The surface that this antibody Fv covers on beta-toxin Am IT, from buthid scorpions, is a patch of strands and loops rich in aromatic and aliphatic side chains.

Target sequence: EHGYLLDKYTGCKVWCVINNESCNGECNKRRGGYYGYCYFWKLACYCQGARKSELWNYKTNKCKS

Starting design: VH: QVQLVQSGAEVKKPGSSVKVSCKASGGISRRSFISWVRQAPGQGLEWMGWILLGGGTTNYAQKFQGRVIITADESSNTAYMELNSLKSEDTAVYYCAKILYLEDDDPDSDNVFFLDIWGQGTMVTVSS VL: DIVLTQTPLSLPVSLGDQASISCRSSQSSQDENVNGHIHWYLQKPGQSPKLLIYKTSNRASGVPDRFSGSGSGTDFTLKISRVEAEDLGVYFCSQVAYPLRFTFGAGTKLELK

In silico complex, binder last:
């Protein structure tokens, strides 16, 4: 699946600014993760290919900010 | 609430450099951006660049690339803007401003970014 | 780079007048490189700029409801329904491009006739 990476400690999206390599690394660490990049307009890492449980879901969002 | 307090006015000679400070207090974190904007007398606003306080990532306007250095001291929540090789055209008020971004939970909507809190400005006069 | 064209550059008014300021962007709000909203700032004489309108139409905290913003695509407008003395100053529109590159219009000076 595709989507924003979940930070399981905070319940938020994995945060980034412009570092695509960092987001790709975070994506590759996840089960089923393939290619990741930083989507600037959300300040969040986007992953092309990951299990649903690794992805942030706005309907079940537990991020406290 | 966030406040940005800048260093005092400076008078400089052509060819020299200036370093303006911007101390942030209140709701400021490693994920905060500080932007620098200048305004020549009687003129409009000109964006110079920004810095992310955590880790020091920067981005500069093309016009200032190679002449401006924006830095931050995370321990004191202070950003600095250094402008080198000053010319009379660099005479301006220099502002720092905090970039606020508003997150939108809708995955189809982008965040919104704007300058919500501005410093009081620092006049830099470049004259021989 | 984005170019924001404000019209008029000078807007003489009497108190109580309606005022309208235009901001046109050289790039469409549908452009992926552009965050598609315009923001408005007011700079009163001798002061720093202050946020007036964000996200095209939302008033910043403390901004009276006589201020309204609208627009989409490349064309945006700021309106003041009844100008008061405290509204005098220079109005700047602003737009943001990837990665947080700010552009400002040249400004519109709202001043008494």
């Amino acid at each position: 699946e595709h989507g924003y990476l979940l930070d399981k400690y905070t319940g938020c999206k994995v945060w980034c600014v412009i570092n695509n390599e960092s987001c790709n690394g975070e994506c590759n660490k996840r089960r089923g993760g393939y290619y990741g990049y930083c989507y600037f307009w959300k300040l969040a890492c986007y992953c092309q290919g990951a299990r649903k449980s690794e992805l942030w879901n706005y309907k079940t969002n537990k991020c406290k900010s | 609430q966030v406040q940005l307090v800048q260093s005092g006015a400076e008078v400089k000679k052509p060819g020299s450099s200036v370093k303006v400070s911007c101390k942030a207090s209140g709701g400021i974190s490693r994920r905060s951006f500080i932007s620098w904007v200048r305004q020549a007398p009687g003129q409009g606003l000109e964006w110079m660049g920004w810095i992310l306080l955590g880790g020091g990532t920067t981005n500069y306007a093309q016009k200032f690339q190679g002449r401006v250095i924006i830095t931050a001291d995370e321990s004191s929540n202070t950003a600095y803007m250094e402008l080198n090789s000053l010319k009379s055209e660099d005479t301006a008020v220099y502002y720092c401003a905090k970039i606020l971004y508003l997150e939108d939970d809708d995955p189809d909507s982008d965040n919104v970014f704007f300058l919500d809190i501005w410093g009081q400005g620092t006049m830099v006069t470049v004259s021989s | 780079d984005i170019v924001l064209t404000q019209t008029p550059l000078s807007l003489p008014v009497s108190l109580g007048d309606q005022a309208s300021i235009s901001c046109r962007s050289s790039q469409s709000s549908q452009d992926e490189n552009v965050n598609g909203h315009i923001h408005w700032y007011l700079q009163k004489p001798g002061q720093s700029p202050k946020l007036l309108i964000y996200k095209t139409s939302n008033r910043a905290s403390g901004v009276p409801d006589r201020f309204s913003g609208s627009g989409s695509g490349t064309d945006f407008t700021l309106k003041i329904s009844r100008v008061e003395a405290e509204d005098l100053g220079v109005y700047f529109c602003s737009q943001v491009a990837y990665p947080l590159r700010f552009t400002f219009g040249a400004g519109t000076k709202l001043e008494l006739k």

Numbering runs sequentially along each chain rather than by an antibody scheme. Binder residues are labelled heavy or light, and the rest belong to the toxin. All structures here, and all calls on whether binding rises, falls or holds, are computed rather than measured.

At the start, heavy CDR-H3 lies along toxin Y39, W41, K42, L43 and Y58. The light chain meets F40 and W41, while CDR-H1 and CDR-H2 cover W15, V17 and I18. Each mutant is built on the current lead and compared with it.

## Mutant 1: light V34T

The binder is altered by light V34T, and its predicted grip on the toxin stays about as it was. Valine and the similarly sized, more polar threonine both only graze W41 from CDR-L1. Light N35 and light V96 lose their packing against W41, apparently at little cost. The starting design remains the lead.

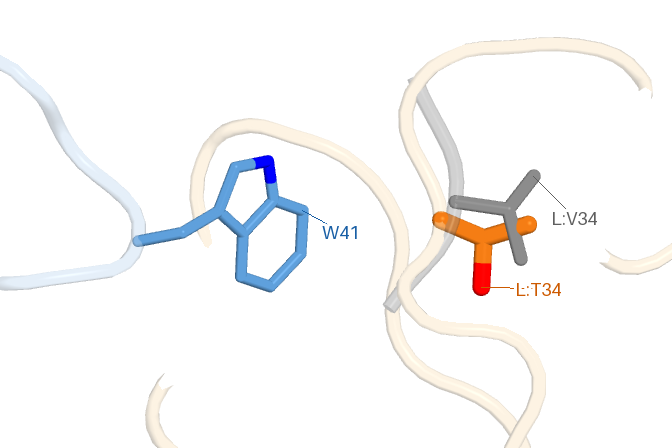
Light V34T beside toxin W41, with the old side chain in gray, the new one in orange and the toxin in blue. Only one of the repeated predictions is pictured each time, with dashes for its possible hydrogen bonds; a bond that most other predictions lack is treated as absent in the text.

## Mutant 2: light N35G and Y98K

With light N35G and Y98K in place, predicted binding is about the same as for the current lead. Glycine gives up most of the asparagine's contact with W41. In CDR-L3, lysine lies against F40 and W41 as the tyrosine did, its long aliphatic stem perhaps standing in for the ring. Heavy F33 also picks up W15. Neither substitution is kept.

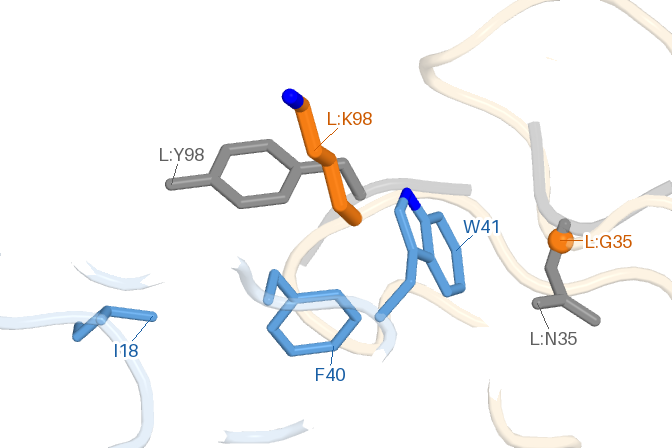
Light Y98K and N35G with toxin I18, F40 and W41.

## Mutant 3: heavy L52F, Y101K and F113L

Modeling suggests that, with heavy L52F, Y101K and F113L, the binder loses affinity. The larger heavy F52 reaches V17 as well as W15, and heavy K101 still touches L43. Heavy L113 keeps W41 but lets go of L43, although heavy F33 now reaches that residue. Removing aromatic rings from around L43 may be the cost, but the substitutions cannot be separated, and all are dropped.

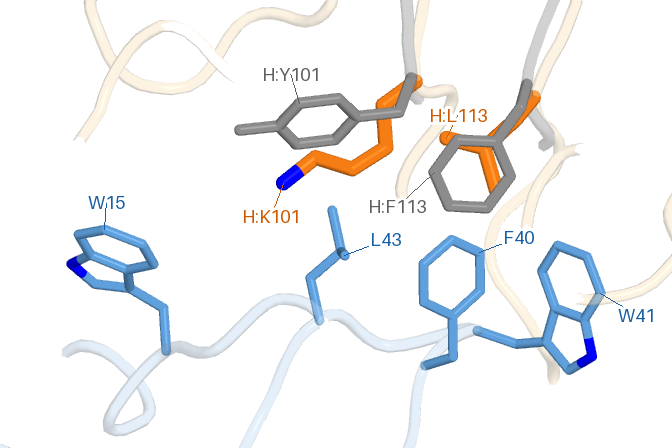
Heavy F113L and Y101K with toxin W15, F40, W41 and L43.

## Mutant 4: light A97N

Light A97N leaves the modeled grip essentially unchanged. Alanine and asparagine alike only skim W41, so this CDR-L3 position seems to have room for a larger polar group without profiting from it. The lead is unchanged.

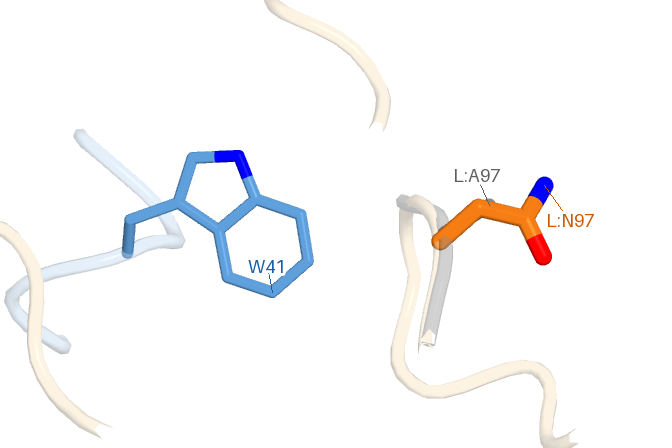
Light A97N near toxin W41.

## Mutant 5: heavy D105L and light E32F

With heavy D105L and light E32F, binding is predicted to match the current lead. Heavy position 105 stays at the fringe of W56, Y58 and N61. Light position 32 hydrogen-bonds to W41 through its backbone, which phenylalanine supplies as well as glutamate does. Neither hydrophobic side chain finds new packing, and the pair is set aside.

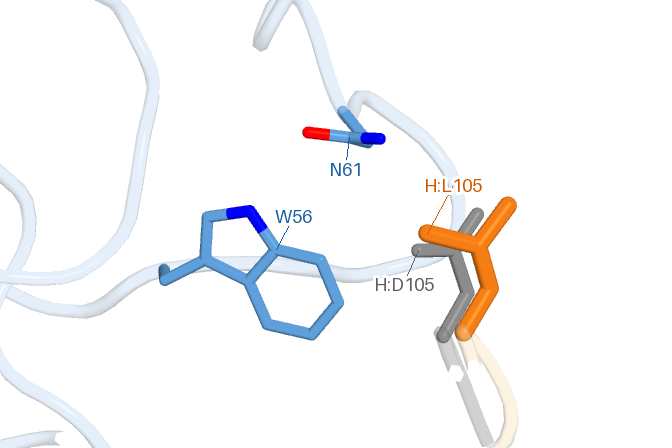
Heavy D105L with toxin W56 and N61.

## Mutant 6: heavy N111M

Modeling suggests that heavy N111M gains the binder affinity. This CDR-H3 residue keeps its backbone-to-backbone hydrogen bond with W41 and its packing against W41 and K42, and now extends to L43. A flexible, nonpolar methionine plausibly suits these greasy surfaces better than a short amide.

The contacts around K42 also shift. Backbone hydrogen bonds from heavy D104 and D106 give way to one from heavy P107 and a salt bridge from heavy E103. This mutant becomes the current lead.

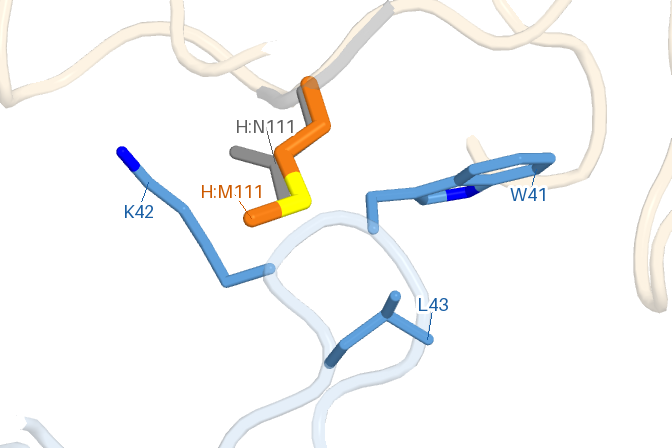
Heavy N111M with toxin W41, K42 and L43.

## Mutant 7: heavy D106N

The binder is altered by heavy D106N, and its computed hold is much as before. In the current lead the aspartate only brushes K42, and the asparagine makes no lasting toxin contact. The negative charge therefore seems dispensable here. The substitution is not kept.

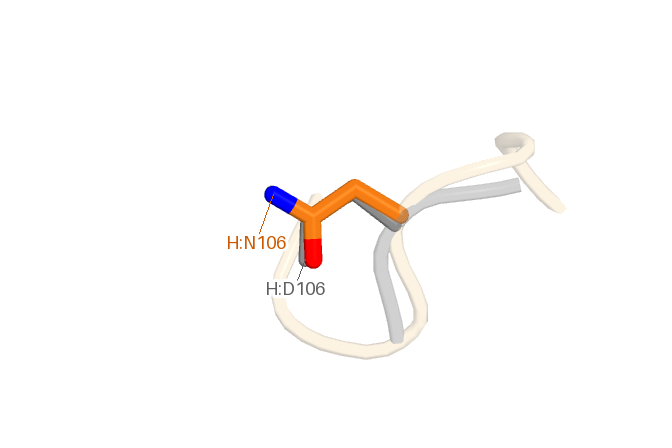
Heavy D106N, with no toxin residue close enough to be drawn.

## Mutant 8: heavy F113Y

With heavy F113Y in place, predicted binding is far weaker than for the current lead. The tyrosine retains W41 and L43, adds packing with F40 and hydrogen-bonds to the F40 backbone. However, light V96 loses W41 and light P99 loses F40. The added hydroxyl may crowd a snug hydrophobic site or be costly to bury, and its hydrogen bond evidently does not compensate. Phenylalanine stays.

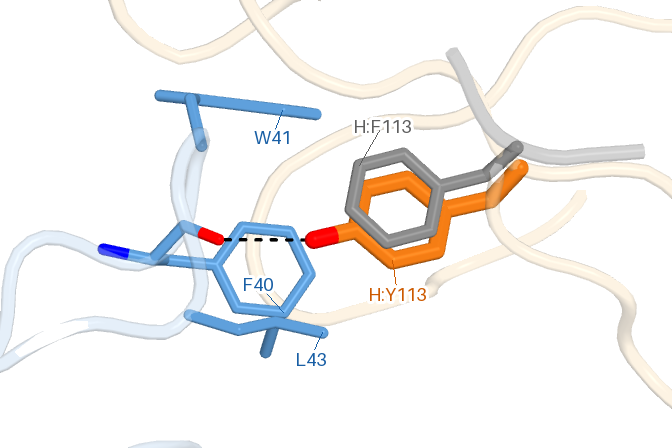
Heavy F113Y with toxin F40, W41 and L43.

## Mutant 9: heavy S109T

In the models, the binder retains its affinity with heavy S109T. This CDR-H3 position hydrogen-bonds to K42 through its backbone, so an extra methyl group probably matters little. Heavy F113 gains contact with F40 without an evident benefit, and the lead stands.

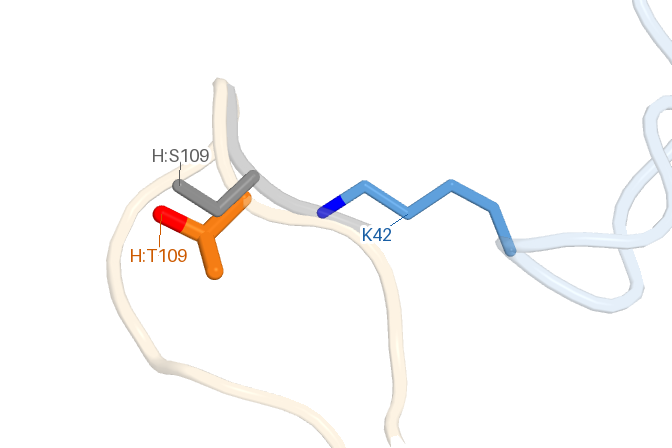
Heavy S109T beside toxin K42.

## Mutant 10: heavy R31S and light Y98M

Heavy R31S and light Y98M together loosen the predicted grip. Heavy S31 still touches W15, and light M98 still meets F40 and W41, so the contacts offer no clear explanation. Serine has much less surface than arginine to lay against a tryptophan, and light position 98 accepted lysine in mutant 2. That casts suspicion on heavy R31S without isolating it. Both are discarded.

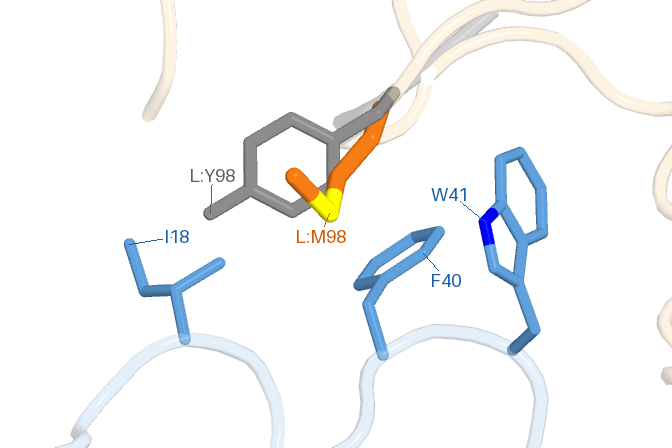
Light Y98M with toxin I18, F40 and W41.

## Mutant 11: light N33Q

With light N33Q, expected binding is on a par with the current lead. Lengthening the amide side chain leaves this CDR-L1 residue in only marginal contact with W41, much like its neighbor in mutant 1. It is not carried forward.

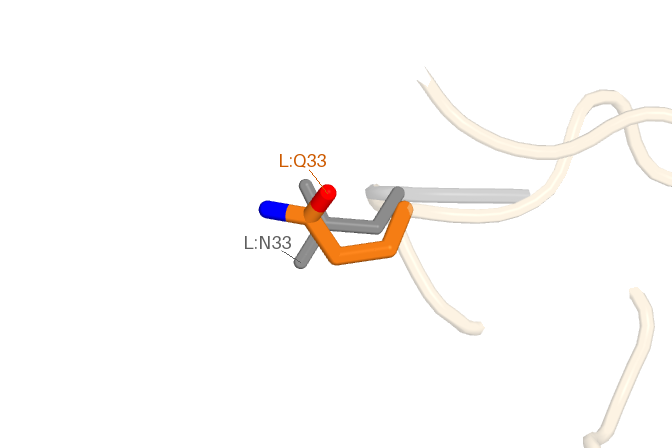
Light N33Q, with no toxin residue near enough to appear.

## Mutant 12: light L100V

Modeling suggests that light L100V costs the binder affinity. Both side chains rest against F40 from CDR-L3, but the shorter valine probably covers less of the ring. New contacts of heavy W50 with V17 and heavy F113 with F40 do not make up the difference. The lead keeps its leucine.

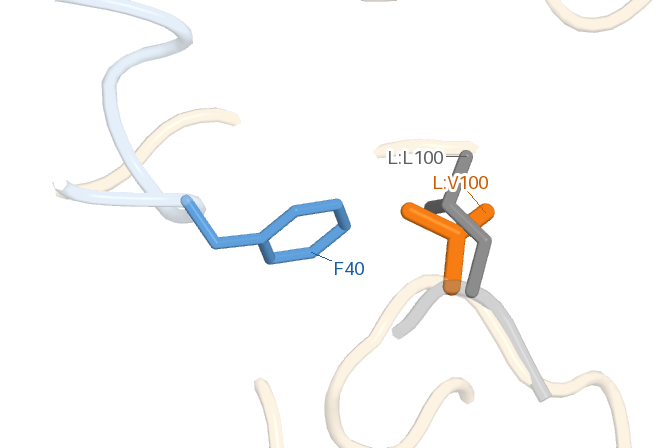
Light L100V against toxin F40.

## Mutant 13: heavy S109N and light L100F

The binder is altered by heavy S109N and light L100F, and its predicted grip tightens. Heavy N109 preserves the backbone hydrogen bond to K42, while light F100 sets an aromatic ring against F40. Heavy F113 also gains F40, heavy F33 gains W15 and light P99 gains I18, though light V96 loses W41.

Since valine did worse at light position 100 and threonine was neutral at heavy position 109, fuller coverage of F40 is the likelier cause, though it is not tested alone. Both substitutions enter the current lead.

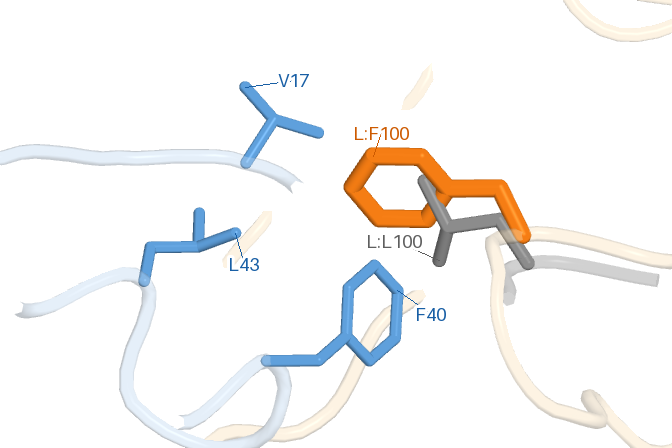
Light L100F with toxin V17, F40 and L43.

## Mutant 14: heavy F33G, heavy T57I and light P99V

With heavy F33G, heavy T57I and light P99V, predicted binding is stronger than for the current lead. In CDR-H2, isoleucine packs against I18, which the threonine had come to touch only lightly. Light V99 keeps the proline's contact with I18 but not with F40, and light Y98 loses I18.

Glycine at heavy position 33 surrenders W15 and V17, while heavy W50 takes up V17. Removing the ring may let this region settle differently, and isoleucine is a natural partner for I18, but no single substitution can be credited. All three are carried forward.

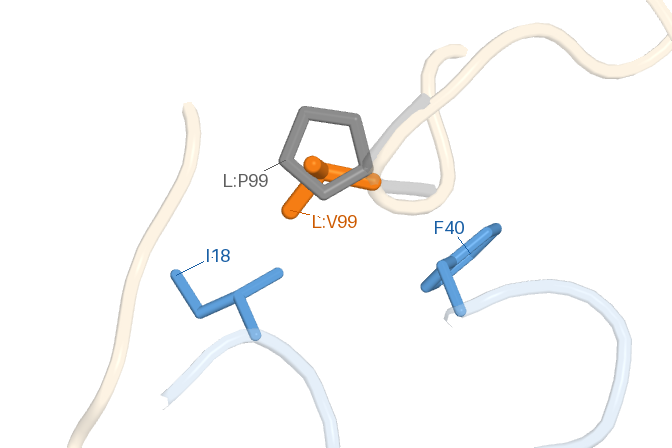
Light P99V with toxin I18 and F40.

## Mutant 15: heavy Y101H, heavy N109R and light V99I

Modeling suggests that, with heavy Y101H, heavy N109R and light V99I, the binder loses a great deal of affinity. Heavy H101 still meets L43, and light I99 still meets I18. Heavy R109 restores a backbone hydrogen bond to K42 that had faded in the lead, and heavy E103 gains a salt bridge with K13.

These contacts do not explain the drop. A positive charge near K42, a smaller and more polar ring at L43, or crowding at I18 could each contribute. None of the substitutions is kept.

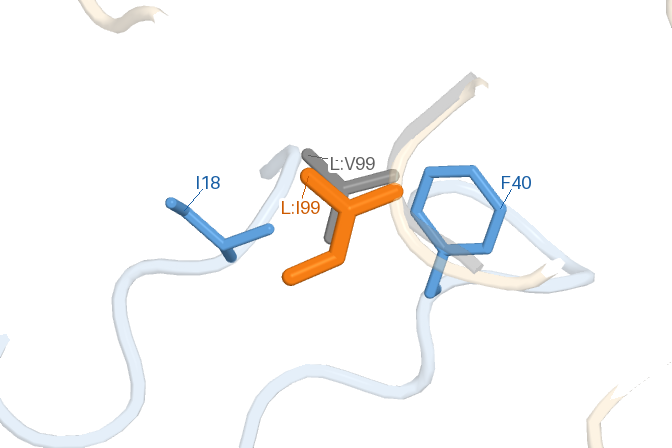
Light V99I with toxin I18 and F40.

## What the predictions favor

The best design is mutant 14, carrying heavy F33G, T57I, S109N and N111M with light P99V and L100F. It is predicted to bind far better than the starting design, with a confidently modeled interface.

Final design: VH: QVQLVQSGAEVKKPGSSVKVSCKASGGISRRSGISWVRQAPGQGLEWMGWILLGGGITNYAQKFQGRVIITADESSNTAYMELNSLKSEDTAVYYCAKILYLEDDDPDNDMVFFLDIWGQGTMVTVSS VL: DIVLTQTPLSLPVSLGDQASISCRSSQSSQDENVNGHIHWYLQKPGQSPKLLIYKTSNRASGVPDRFSGSGSGTDFTLKISRVEAEDLGVYFCSQVAYVFRFTFGAGTKLELK

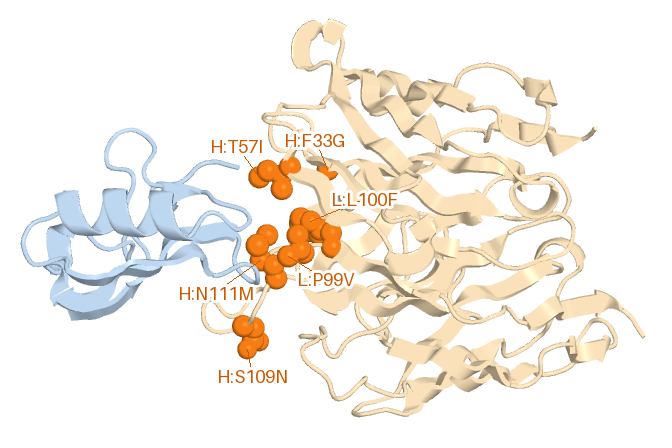
The whole final complex, with the toxin in pale blue, the binder in pale orange and side chains that differ from the start as orange spheres.

The predictions favor close, nonpolar coverage of the toxin's F40 to L43 stretch. Heavy position 111 does better with methionine, which spans W41, K42 and L43. Heavy position 113 favors phenylalanine, and light position 100 appears to want a large hydrophobe against F40. Heavy D110 hydrogen-bonds to Y39 and heavy P107 meets K42, W56 and Y58, though neither was varied.

On the neighboring patch, the best design places heavy I57 and light V99 against I18, heavy W50 against V17, and heavy R31 and L52 against W15. Heavy R31 and heavy Y101, which covers L43, are prudent to keep, although their replacements lost only in combination with other changes.

The clearest things to avoid are a hydroxyl on the ring at heavy position 113 and a shorter side chain at light position 100. Substitutions at light positions 32 to 35 and 97, or heavy 105 and 106, made little predicted difference. An extra hydrogen bond or salt bridge is no assurance of a better design against this largely hydrophobic surface.